# Reading a Basic Patch: Antibody Substitutions on a Bacterial Aldolase

The surface this antibody covers is rich in lysine and arginine. A helix offers polar, acidic and aromatic side chains beside its lysines, while neighbouring strands and loops add more positive charge. The target is 7,8-dihydroneopterin aldolase from Pseudomonadota, an enzyme of folate biosynthesis. A binder here must find partners for many positive charges without neglecting the greasy and polar spots between them.

Every structure and ranking below is computed; nobody has tested any of these effects at the bench.

Target sequence: MTLKNVLKLNSLRSETDLINKKSGYDLIFLNDFTLQANVGVYKHEKEKSQPIKINVVAKVRNPKKINDNNLQSVVCYNQISKKIKKIIKSGHTILLEKLAEKIFQECFKNKRIETMKIRLEKPEAIEGAAGAGIEVERSRIEK

Starting antibody, heavy chain (HC) and light chain (LC): VH: EVQLVESGGGLVQPGGSLRLSCAASEFTFRFAIISWVRQAPGKGLEWVSVIYYLGKTNYADSVKGRFTISRDNSKNTLYLQMNSLRAEDTGVYYCARTVTPERVYWGQGTLVTVSS VL: DIQMTQSPSSLSASVGDRVTITCQASQDIDSYLNWYQQKPGKAPKLLIFDASSLQTGVPSRFSASGSGTDFTFTISSLQPEDIATYYCHQYDEDSETFGQGTRLEIK

Computed backbone of the complex, before any changes:
Amino acid sequence: MTLKNVLKLNSLRSETDLINKKSGYDLIFLNDFTLQANVGVYKHEKEKSQPIKINVVAKVRNPKKINDNNLQSVVCYNQISKKIKKIIKSGHTILLEKLAEKIFQECFKNKRIETMKIRLEKPEAIEGAAGAGIEVERSRIEK
Amino acid sequence: EVQLVESGGGLVQPGGSLRLSCAASEFTFRFAIISWVRQAPGKGLEWVSVIYYLGKTNYADSVKGRFTISRDNSKNTLYLQMNSLRAEDTGVYYCARTVTPERVYWGQGTLVTVSS
Amino acid sequence: DIQMTQSPSSLSASVGDRVTITCQASQDIDSYLNWYQQKPGKAPKLLIFDASSLQTGVPSRFSASGSGTDFTFTISSLQPEDIATYYCHQYDEDSETFGQGTRLEIK
Repeated sequence: MTLKNVLKLNSLRSETDLINKKSGYDLIFLNDFTLQANVGVYKHEKEKSQPIKINVVAKVRNPKKINDNNLQSVVCYNQISKKIKKIIKSGHTILLEKLAEKIFQECFKNKRIETMKIRLEKPEAIEGAAGAGIEVERSRIEK
Repeated sequence: EVQLVESGGGLVQPGGSLRLSCAASEFTFRFAIISWVRQAPGKGLEWVSVIYYLGKTNYADSVKGRFTISRDNSKNTLYLQMNSLRAEDTGVYYCARTVTPERVYWGQGTLVTVSS
Repeated sequence: DIQMTQSPSSLSASVGDRVTITCQASQDIDSYLNWYQQKPGKAPKLLIFDASSLQTGVPSRFSASGSGTDFTFTISSLQPEDIATYYCHQYDEDSETFGQGTRLEIK
């Protein structure tokens, strides 16, 4: 029980706690990536797209040697952004939790992504609120 | 410790069908990438198929349209349905599960022989 | 699809020799490459992952290097228990490819 709590969230609690230890991991991110998406349970959400604001932080194994020719050799935010675009373009998703799980599936095909945190927000869903949504974190070593 | 056990191999005529199973003891890694890999007698390893967390799949060109990978999460079991079998499908079939680049689990293999 | 060309197909060497096996990818695969050892009747055993990282419990006489398209696997001093077939293995997100293998024998 205590071991799960230590492994699950505290190691990735804050981006300022980023530790590129001898293990060779980097954190990469997408901030405020906004796309038009058909998401939600209500009729108007099914019939009309709405903005979804997406924030991603991924813990990624990097190569040991820094090399300009290997810029494509690391997990890059362009790859993640393209996967997210493809998922959103593919059709309607009822729940933000389900949308997050689809993003995890495609991104975890890359075996160097160890852990990923995704925040999905509907900026227009609640009048008076700047946004409402979920934040989900998954690790490929999660049991 | 994870143990993978393949079963369902045997002798089958060309054009026939066979279903392989791969059972795992206490395998709980949610996002593991699960694959079938085969090896013809005296030949090298050949990747066959993969299945991901939400059930998305892919296949080698040599088996596409004839083989179907699937799983039953309640039984922690992976399947490979093989249809329209050919002589070149003969070999040992391994299941493999990858959690991280260094954490890869292999079964012992099950033999499939396609012969008249 | 990515093709992996492994060389040589077979190799005879004496105990204590330095053994080198190469693998070439048809396109840039970064360092998404493994080296496997397989003995007759057994499942493959992972020796090297991420092109150069040694798996836990694998003797230090095994090493590997490379990135992009050209990869090298080395046994610094061949031992009798190293007799096996060796495979390079690339892992793309959607598919995987093995080299054709190198059968290693003792003279």

Residues are numbered sequentially along each chain, not by an antibody numbering scheme. Each variant is compared with the parent, meaning the best-ranked design so far.

## HC G55D + HC K56E

What happens when two neighbouring CDR-H2 residues both become acidic? In the parent, HC K56 forms a salt bridge with target E106 but sits close to the like-charged K109. HC G55 only grazes Q105.

Result: The variant ranks better and becomes the parent. HC E56 now pairs with K109 and packs against it, though it lies near E106, while HC D55 makes no steady contact. One salt bridge has replaced another, so the contacts explain the gain only partly; an acid may simply suit this lysine-rich surface better.

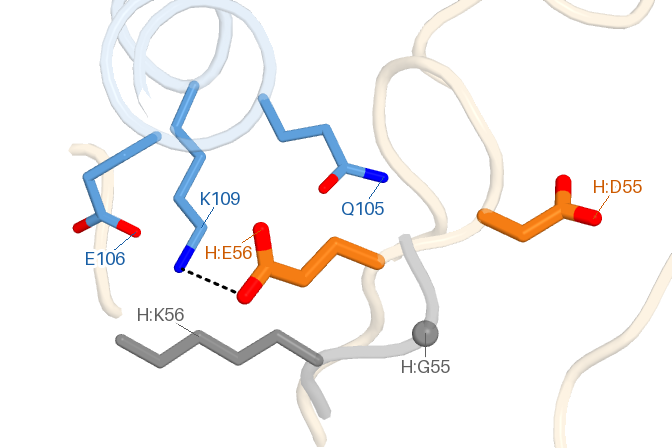
Close-up of HC G55D and K56E near target Q105, E106 and K109, with the old side chains in gray, the new ones in orange and the target's residues in blue. Throughout, dashed lines are the polar contacts of just the one model drawn; only those that persist from model to model count as bonds in the text.

## HC V99Y + LC Y32W + LC E93S

Can larger aromatics at two positions make up for a lost acid at a third? HC V99, in CDR-H3, packs on I141 and makes a backbone hydrogen bond to R140. LC Y32, in CDR-L1, hydrogen-bonds to N110 and packs on R112. LC E93, in CDR-L3, forms a salt bridge with K83 and packs on K109.

Result: Predicted affinity falls, and the parent stays. HC Y99 keeps I141 but loses the R140 bond, LC W32 spreads over R61, P63 and R112, and LC S93 has no steady contact. The pose also shifts. Losing the negative charge opposite K83 is a likely contributor, but the three effects can't be separated.

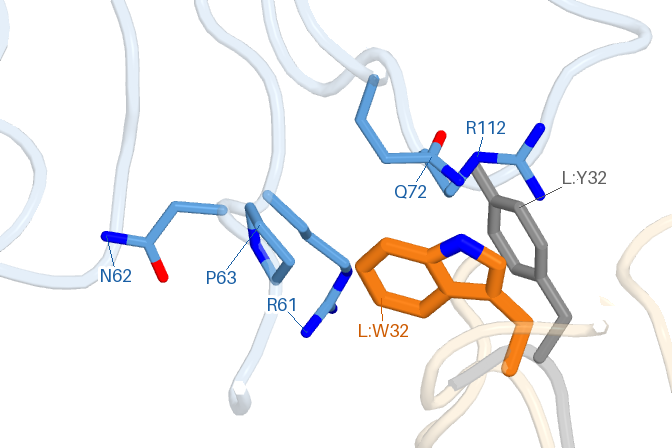
LC Y32W near target R61, N62, P63, Q72 and R112, with the old binder laid onto the new pose.

## HC I33Q + LC I29G

Does a polar side chain suit the CDR-H1 position facing K111? HC I33 packs on K111 and R140. LC I29, in CDR-L1, has no steady target contact.

Result: The variant is predicted to weaken binding by a wide margin, so it is dropped. HC Q33 hydrogen-bonds to K111 and still packs on it, but loses R140. Elsewhere, HC E56 no longer packs on K109 and LC S31 loses its hydrogen bond to R112. Those losses may matter, though they hardly account for so large a drop.

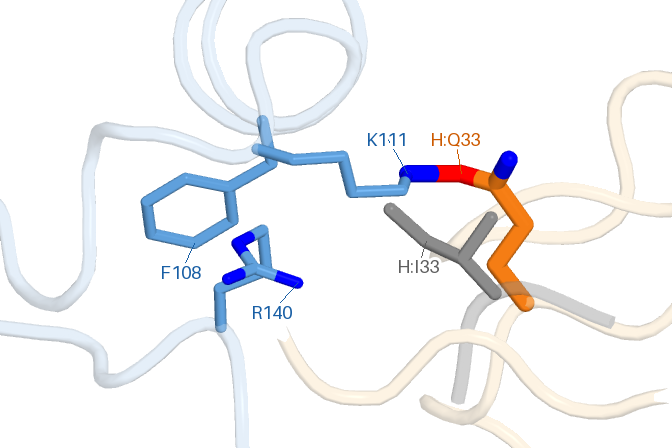
Close-up of HC I33Q with target F108, K111 and R140.

## HC Y53F + HC L54N

How much do the hydroxyl of HC Y53 and the greasy side chain of HC L54 matter in CDR-H2? HC Y53 packs on Q105, F108 and R140, while HC L54 makes a backbone hydrogen bond to Q105.

Result: There is a large predicted loss, and the parent is kept. HC F53 still packs on Q105 and F108 but not R140. HC N54 only brushes Q105 and K109, without the backbone bond. The pose shifts too, and HC V99 loses its bond to R140. Poorer anchoring of this loop on the helix is a plausible reason.

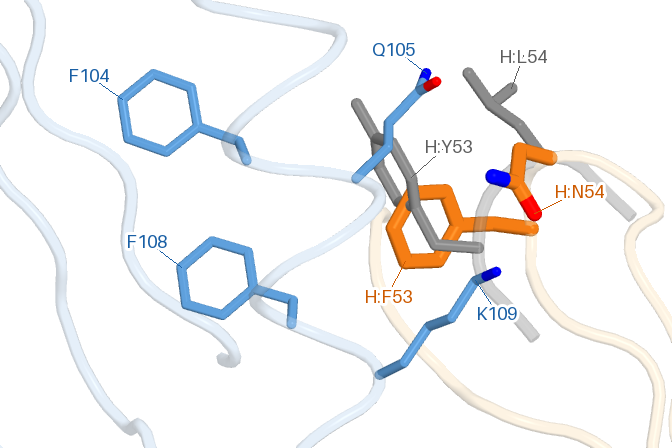
HC Y53F and L54N near target F104, Q105, F108 and K109, with the old binder laid onto the new pose.

## HC I33Q + HC I34E + LC I29G

What if HC I33Q and LC I29G return with a third substitution, HC I34E? HC I33 packs on K111 and R140 in the parent; neither HC I34 nor LC I29 steadily touches the target.

Result: This time the variant ranks better, and all three substitutions carry forward. HC Q33 hydrogen-bonds to K111, and HC F29 gains packing on I141 and K143 as the pose shifts, although HC Y53 loses several contacts. Set against the earlier pair, the difference is HC I34E. Since E34 makes no steady target contact, its benefit must be indirect, and the contacts don't reveal how it arises.

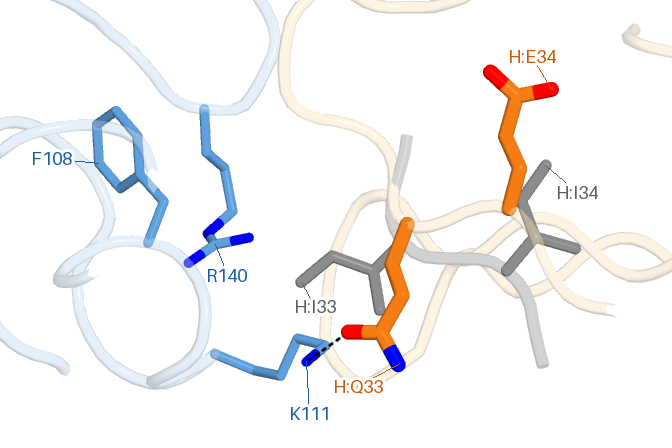
Close-up of HC I33Q and I34E with target F108, K111 and R140.

## HC F31M + LC F49E

Is an aromatic ring needed at the tip of CDR-H1? HC F31 packs on F104, F108, R138, S139, R140 and E142. LC F49, a framework residue, just grazes R61.

Result: Predicted affinity rises, and the variant becomes the parent. HC M31 keeps F108, R138, R140 and E142 while giving up F104 and S139. HC T28 and R30 now pack on K143, and the side chain of HC Y53 hydrogen-bonds to the backbone of E101. LC E49 still barely meets R61. Methionine is hydrophobic without being aromatic, which may be enough here, but the two substitutions aren't tested apart.

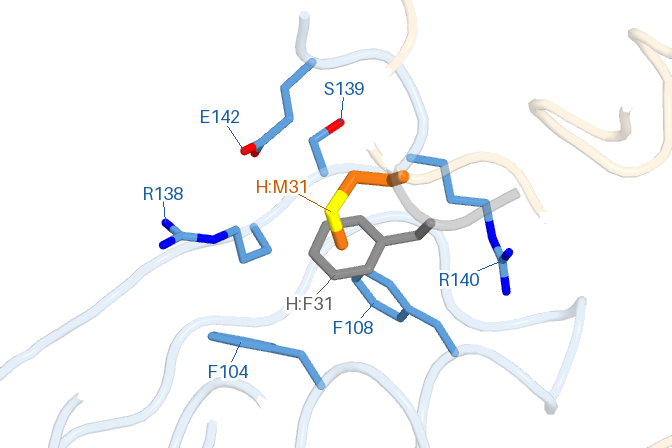
Close-up of HC F31M with target F104, F108, R138, S139, R140 and E142.

## LC Y32D + LC D94G

Could a direct charge pair replace an aromatic ring in CDR-L1? LC Y32 hydrogen-bonds to R61 and packs on R61, K111 and R112. LC D94, in CDR-L3, packs on K109.

Result: The variant ranks far worse, leaving the parent in place. LC D32 does form a salt bridge with R112, but its contacts with R61 and K111 disappear, and LC G94 hardly reaches K109. One new charge pair probably can't repay the lost tyrosine contacts and the acid removed near K109.

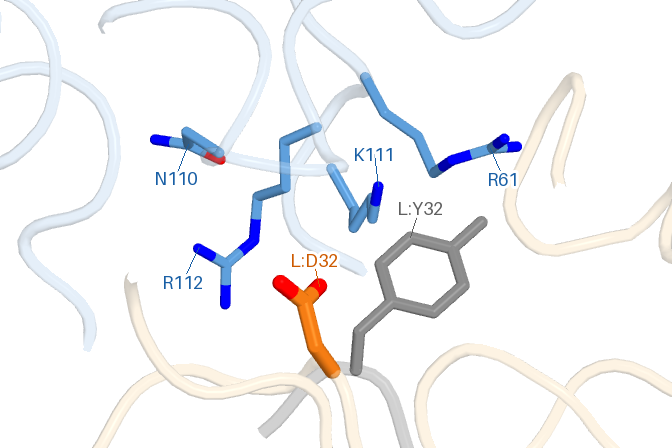
Close-up of LC Y32D with target R61, N110, K111 and R112.

## HC L54N + HC P101D + LC Y32S

Can three smaller or more polar side chains hold the same surface? HC L54 packs on E101 and Q105 and makes a backbone hydrogen bond to Q105. HC P101, in CDR-H3, packs on K111. LC Y32 contacts R61, K111 and R112.

Result: A severe predicted loss follows, and the parent remains. The model doesn't settle on a trustworthy placement, so no new contacts can be read. The variant removes hydrophobic or aromatic surface at three points, which may be too much at once.

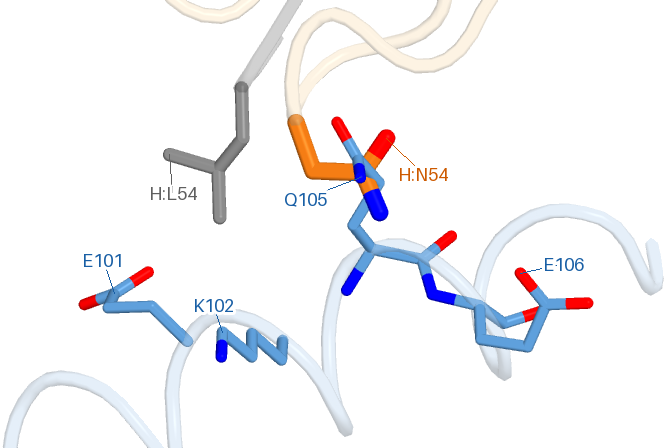
HC L54N near target E101, K102, Q105 and E106, with the variant laid onto the earlier design's pose.

## HC E56L + LC S53G

Does HC position 56 need its charge, or would greasy packing do? HC E56 forms a salt bridge with K109 and hydrogen-bonds to Q105, despite nearby E106. LC S53, in CDR-L2, hydrogen-bonds to K64.

Result: Predicted affinity is much lower, and the variant goes no further. HC L56 packs on both Q105 and K109 but cannot pair with the lysine's charge, a likely part of the problem. LC G53 scarcely touches K64, and HC T28 and F29 lose K143.

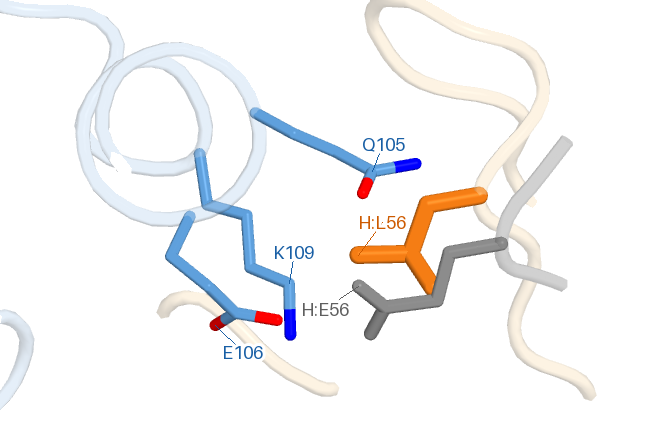
Close-up of HC E56L with target Q105, E106 and K109.

## HC Y52M + HC P101D

Will a flexible, greasy side chain serve in CDR-H2 while CDR-H3 gains an acid? HC Y52 packs on Q105 and K109, and HC P101 packs on K111.

Result: The variant is predicted to weaken binding greatly, so the parent stands. HC M52 touches the same two residues, and HC D101 gains a salt bridge with R61 in place of its K111 packing. HC E102 already pairs with R61 in the parent, so the second acid may add little. The contacts don't explain the size of the loss.

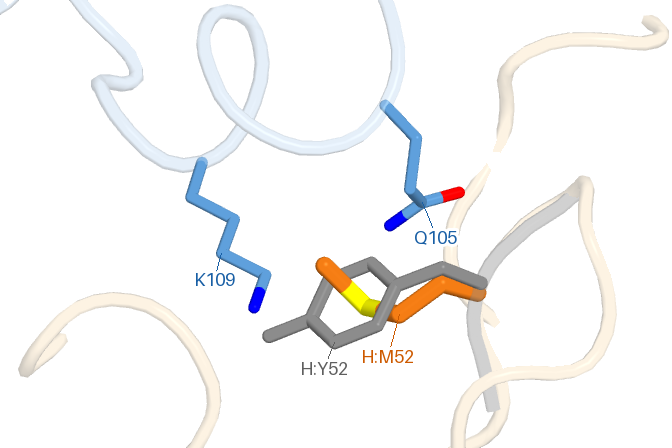
Close-up of HC Y52M with target Q105 and K109.

## HC M31F + HC V99L

What if phenylalanine returns at HC 31 while HC 99 grows slightly? HC M31 packs on F108, R138, R140 and E142; HC V99 packs on I141.

Result: The variant ranks worse, and the parent holds. HC F31 regains F104 but loses E142, while HC L99 gives up I141 and only skims R140. Contacts with K143 and the hydrogen bond from HC Y53 to the backbone of E101 also go. These scattered losses may outweigh the extra aromatic contact.

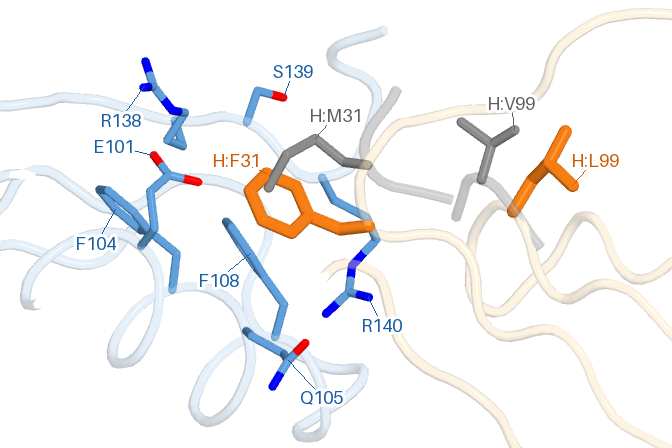
Close-up of HC M31F and V99L with target E101, F104, Q105, F108, R138, S139 and R140.

## HC Y52E + HC E102Y

Can an acid and an aromatic trade roles between CDR-H2 and CDR-H3? HC Y52 packs on Q105 and K109, while HC E102 forms a salt bridge with R61.

Result: A predicted loss, and no change of parent. HC E52 keeps Q105 but not K109, and makes no salt bridge. HC Y102 packs on R61 and hydrogen-bonds to E114, yet the charge pair with R61 is gone, which probably costs more than the new contacts return.

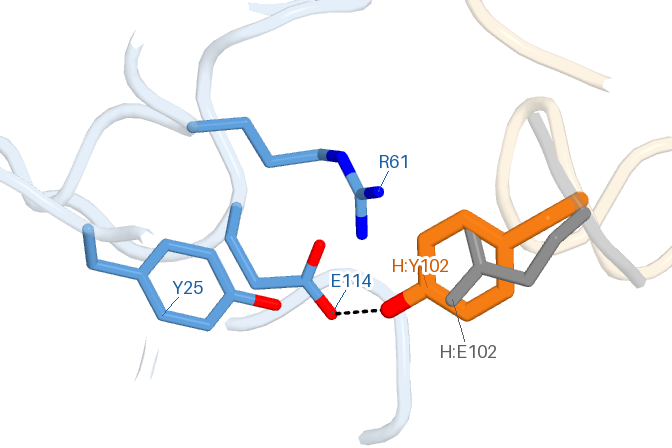
Close-up of HC E102Y with target Y25, R61 and E114.

## HC Y52L + HC Y53A + LC Y32R

How much rests on three interface tyrosines? HC Y52 packs on Q105 and K109. HC Y53 hydrogen-bonds to E101, through both its side chain and backbone, and packs on F104 and Q105. LC Y32 contacts R61, K111 and R112.

Result: Predicted affinity drops sharply, and the variant is set aside. HC L52 keeps only K109, HC A53 has no steady contact, and LC R32 barely meets R112. Besides the lost tyrosine contacts, placing an arginine among positive charges is likely unfavourable.

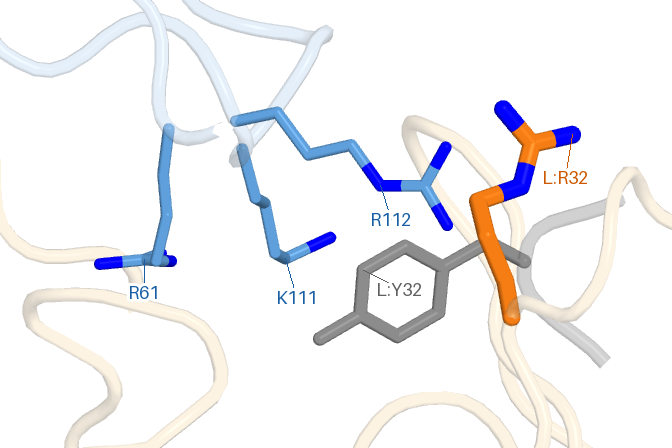
Close-up of LC Y32R with target R61, K111 and R112.

## HC R30H + LC D50W

Can broad aromatic packing stand in for charge pairs? HC R30, in CDR-H1, forms a salt bridge and a backbone hydrogen bond with E142 and packs on K143, despite nearby R138. LC D50, in CDR-L2, forms a salt bridge with R112 and packs on K64.

Result: The variant ranks worse, so the parent is unchanged. LC W50 covers R61, N62, P63, K64 and R112, but HC H30 barely touches R138 and E142. Two salt bridges are lost, and the wider packing apparently doesn't compensate.

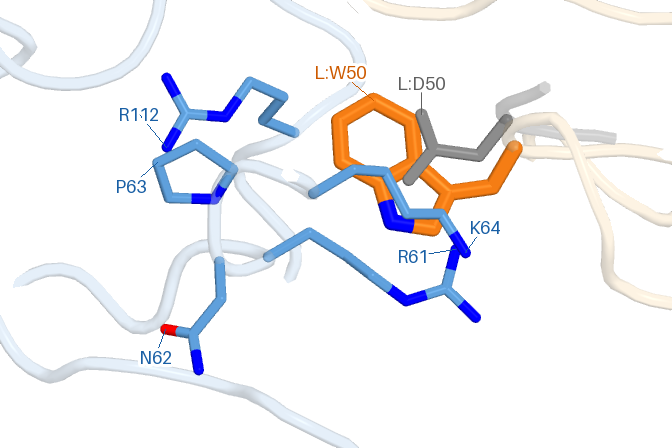
Close-up of LC D50W with target R61, N62, P63, K64 and R112.

## The best-ranked design

The overall best is the variant that introduced HC F31M and LC F49E. It also carries HC I33Q, I34E, G55D and K56E, and LC I29G. It is predicted to rank far better than the starting antibody, with a confidently modelled interface.

Final antibody, HC and LC: VH: EVQLVESGGGLVQPGGSLRLSCAASEFTFRMAQESWVRQAPGKGLEWVSVIYYLDETNYADSVKGRFTISRDNSKNTLYLQMNSLRAEDTGVYYCARTVTPERVYWGQGTLVTVSS VL: DIQMTQSPSSLSASVGDRVTITCQASQDGDSYLNWYQQKPGKAPKLLIEDASSLQTGVPSRFSASGSGTDFTFTISSLQPEDIATYYCHQYDEDSETFGQGTRLEIK

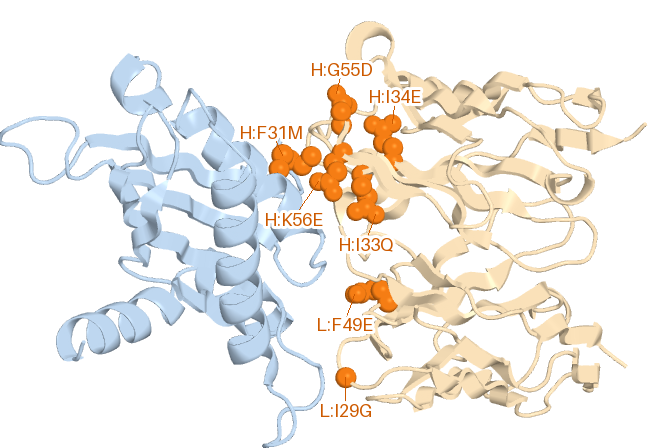
The whole final complex, with the target in pale blue, the binder in pale orange and the side chains that differ from the start as orange spheres.

## What this target wants from a binder

The predictions favor acids placed opposite the target's lysines and arginines: HC E56 near K109, HC E102 at R61, LC D50 at R112, and LC E93 and D94 near K83 and K109. Every variant that removes one of these ranks worse, though always alongside other substitutions. Acidity alone isn't enough, as HC Y52E and LC Y32D show.

Tyrosine is favored at HC 52, HC 53 and LC 32, where no replacement tried has ranked better. HC L54 and HC V99 look best left hydrophobic and unchanged, and HC P101 best left as proline. HC R30 suits its acidic partner, E142. At HC 31, methionine is favored over phenylalanine in both comparisons, but each includes a second change. Glutamine at HC 33 does well only with HC I34E, a reminder that a residue without target contact can still matter.

What to avoid, on these predictions, is positive charge beside R61, K111 and R112, the loss of acids that face basic residues, and trading the tyrosines for smaller side chains. Because most substitutions were tried in company, these are preferences to test one at a time.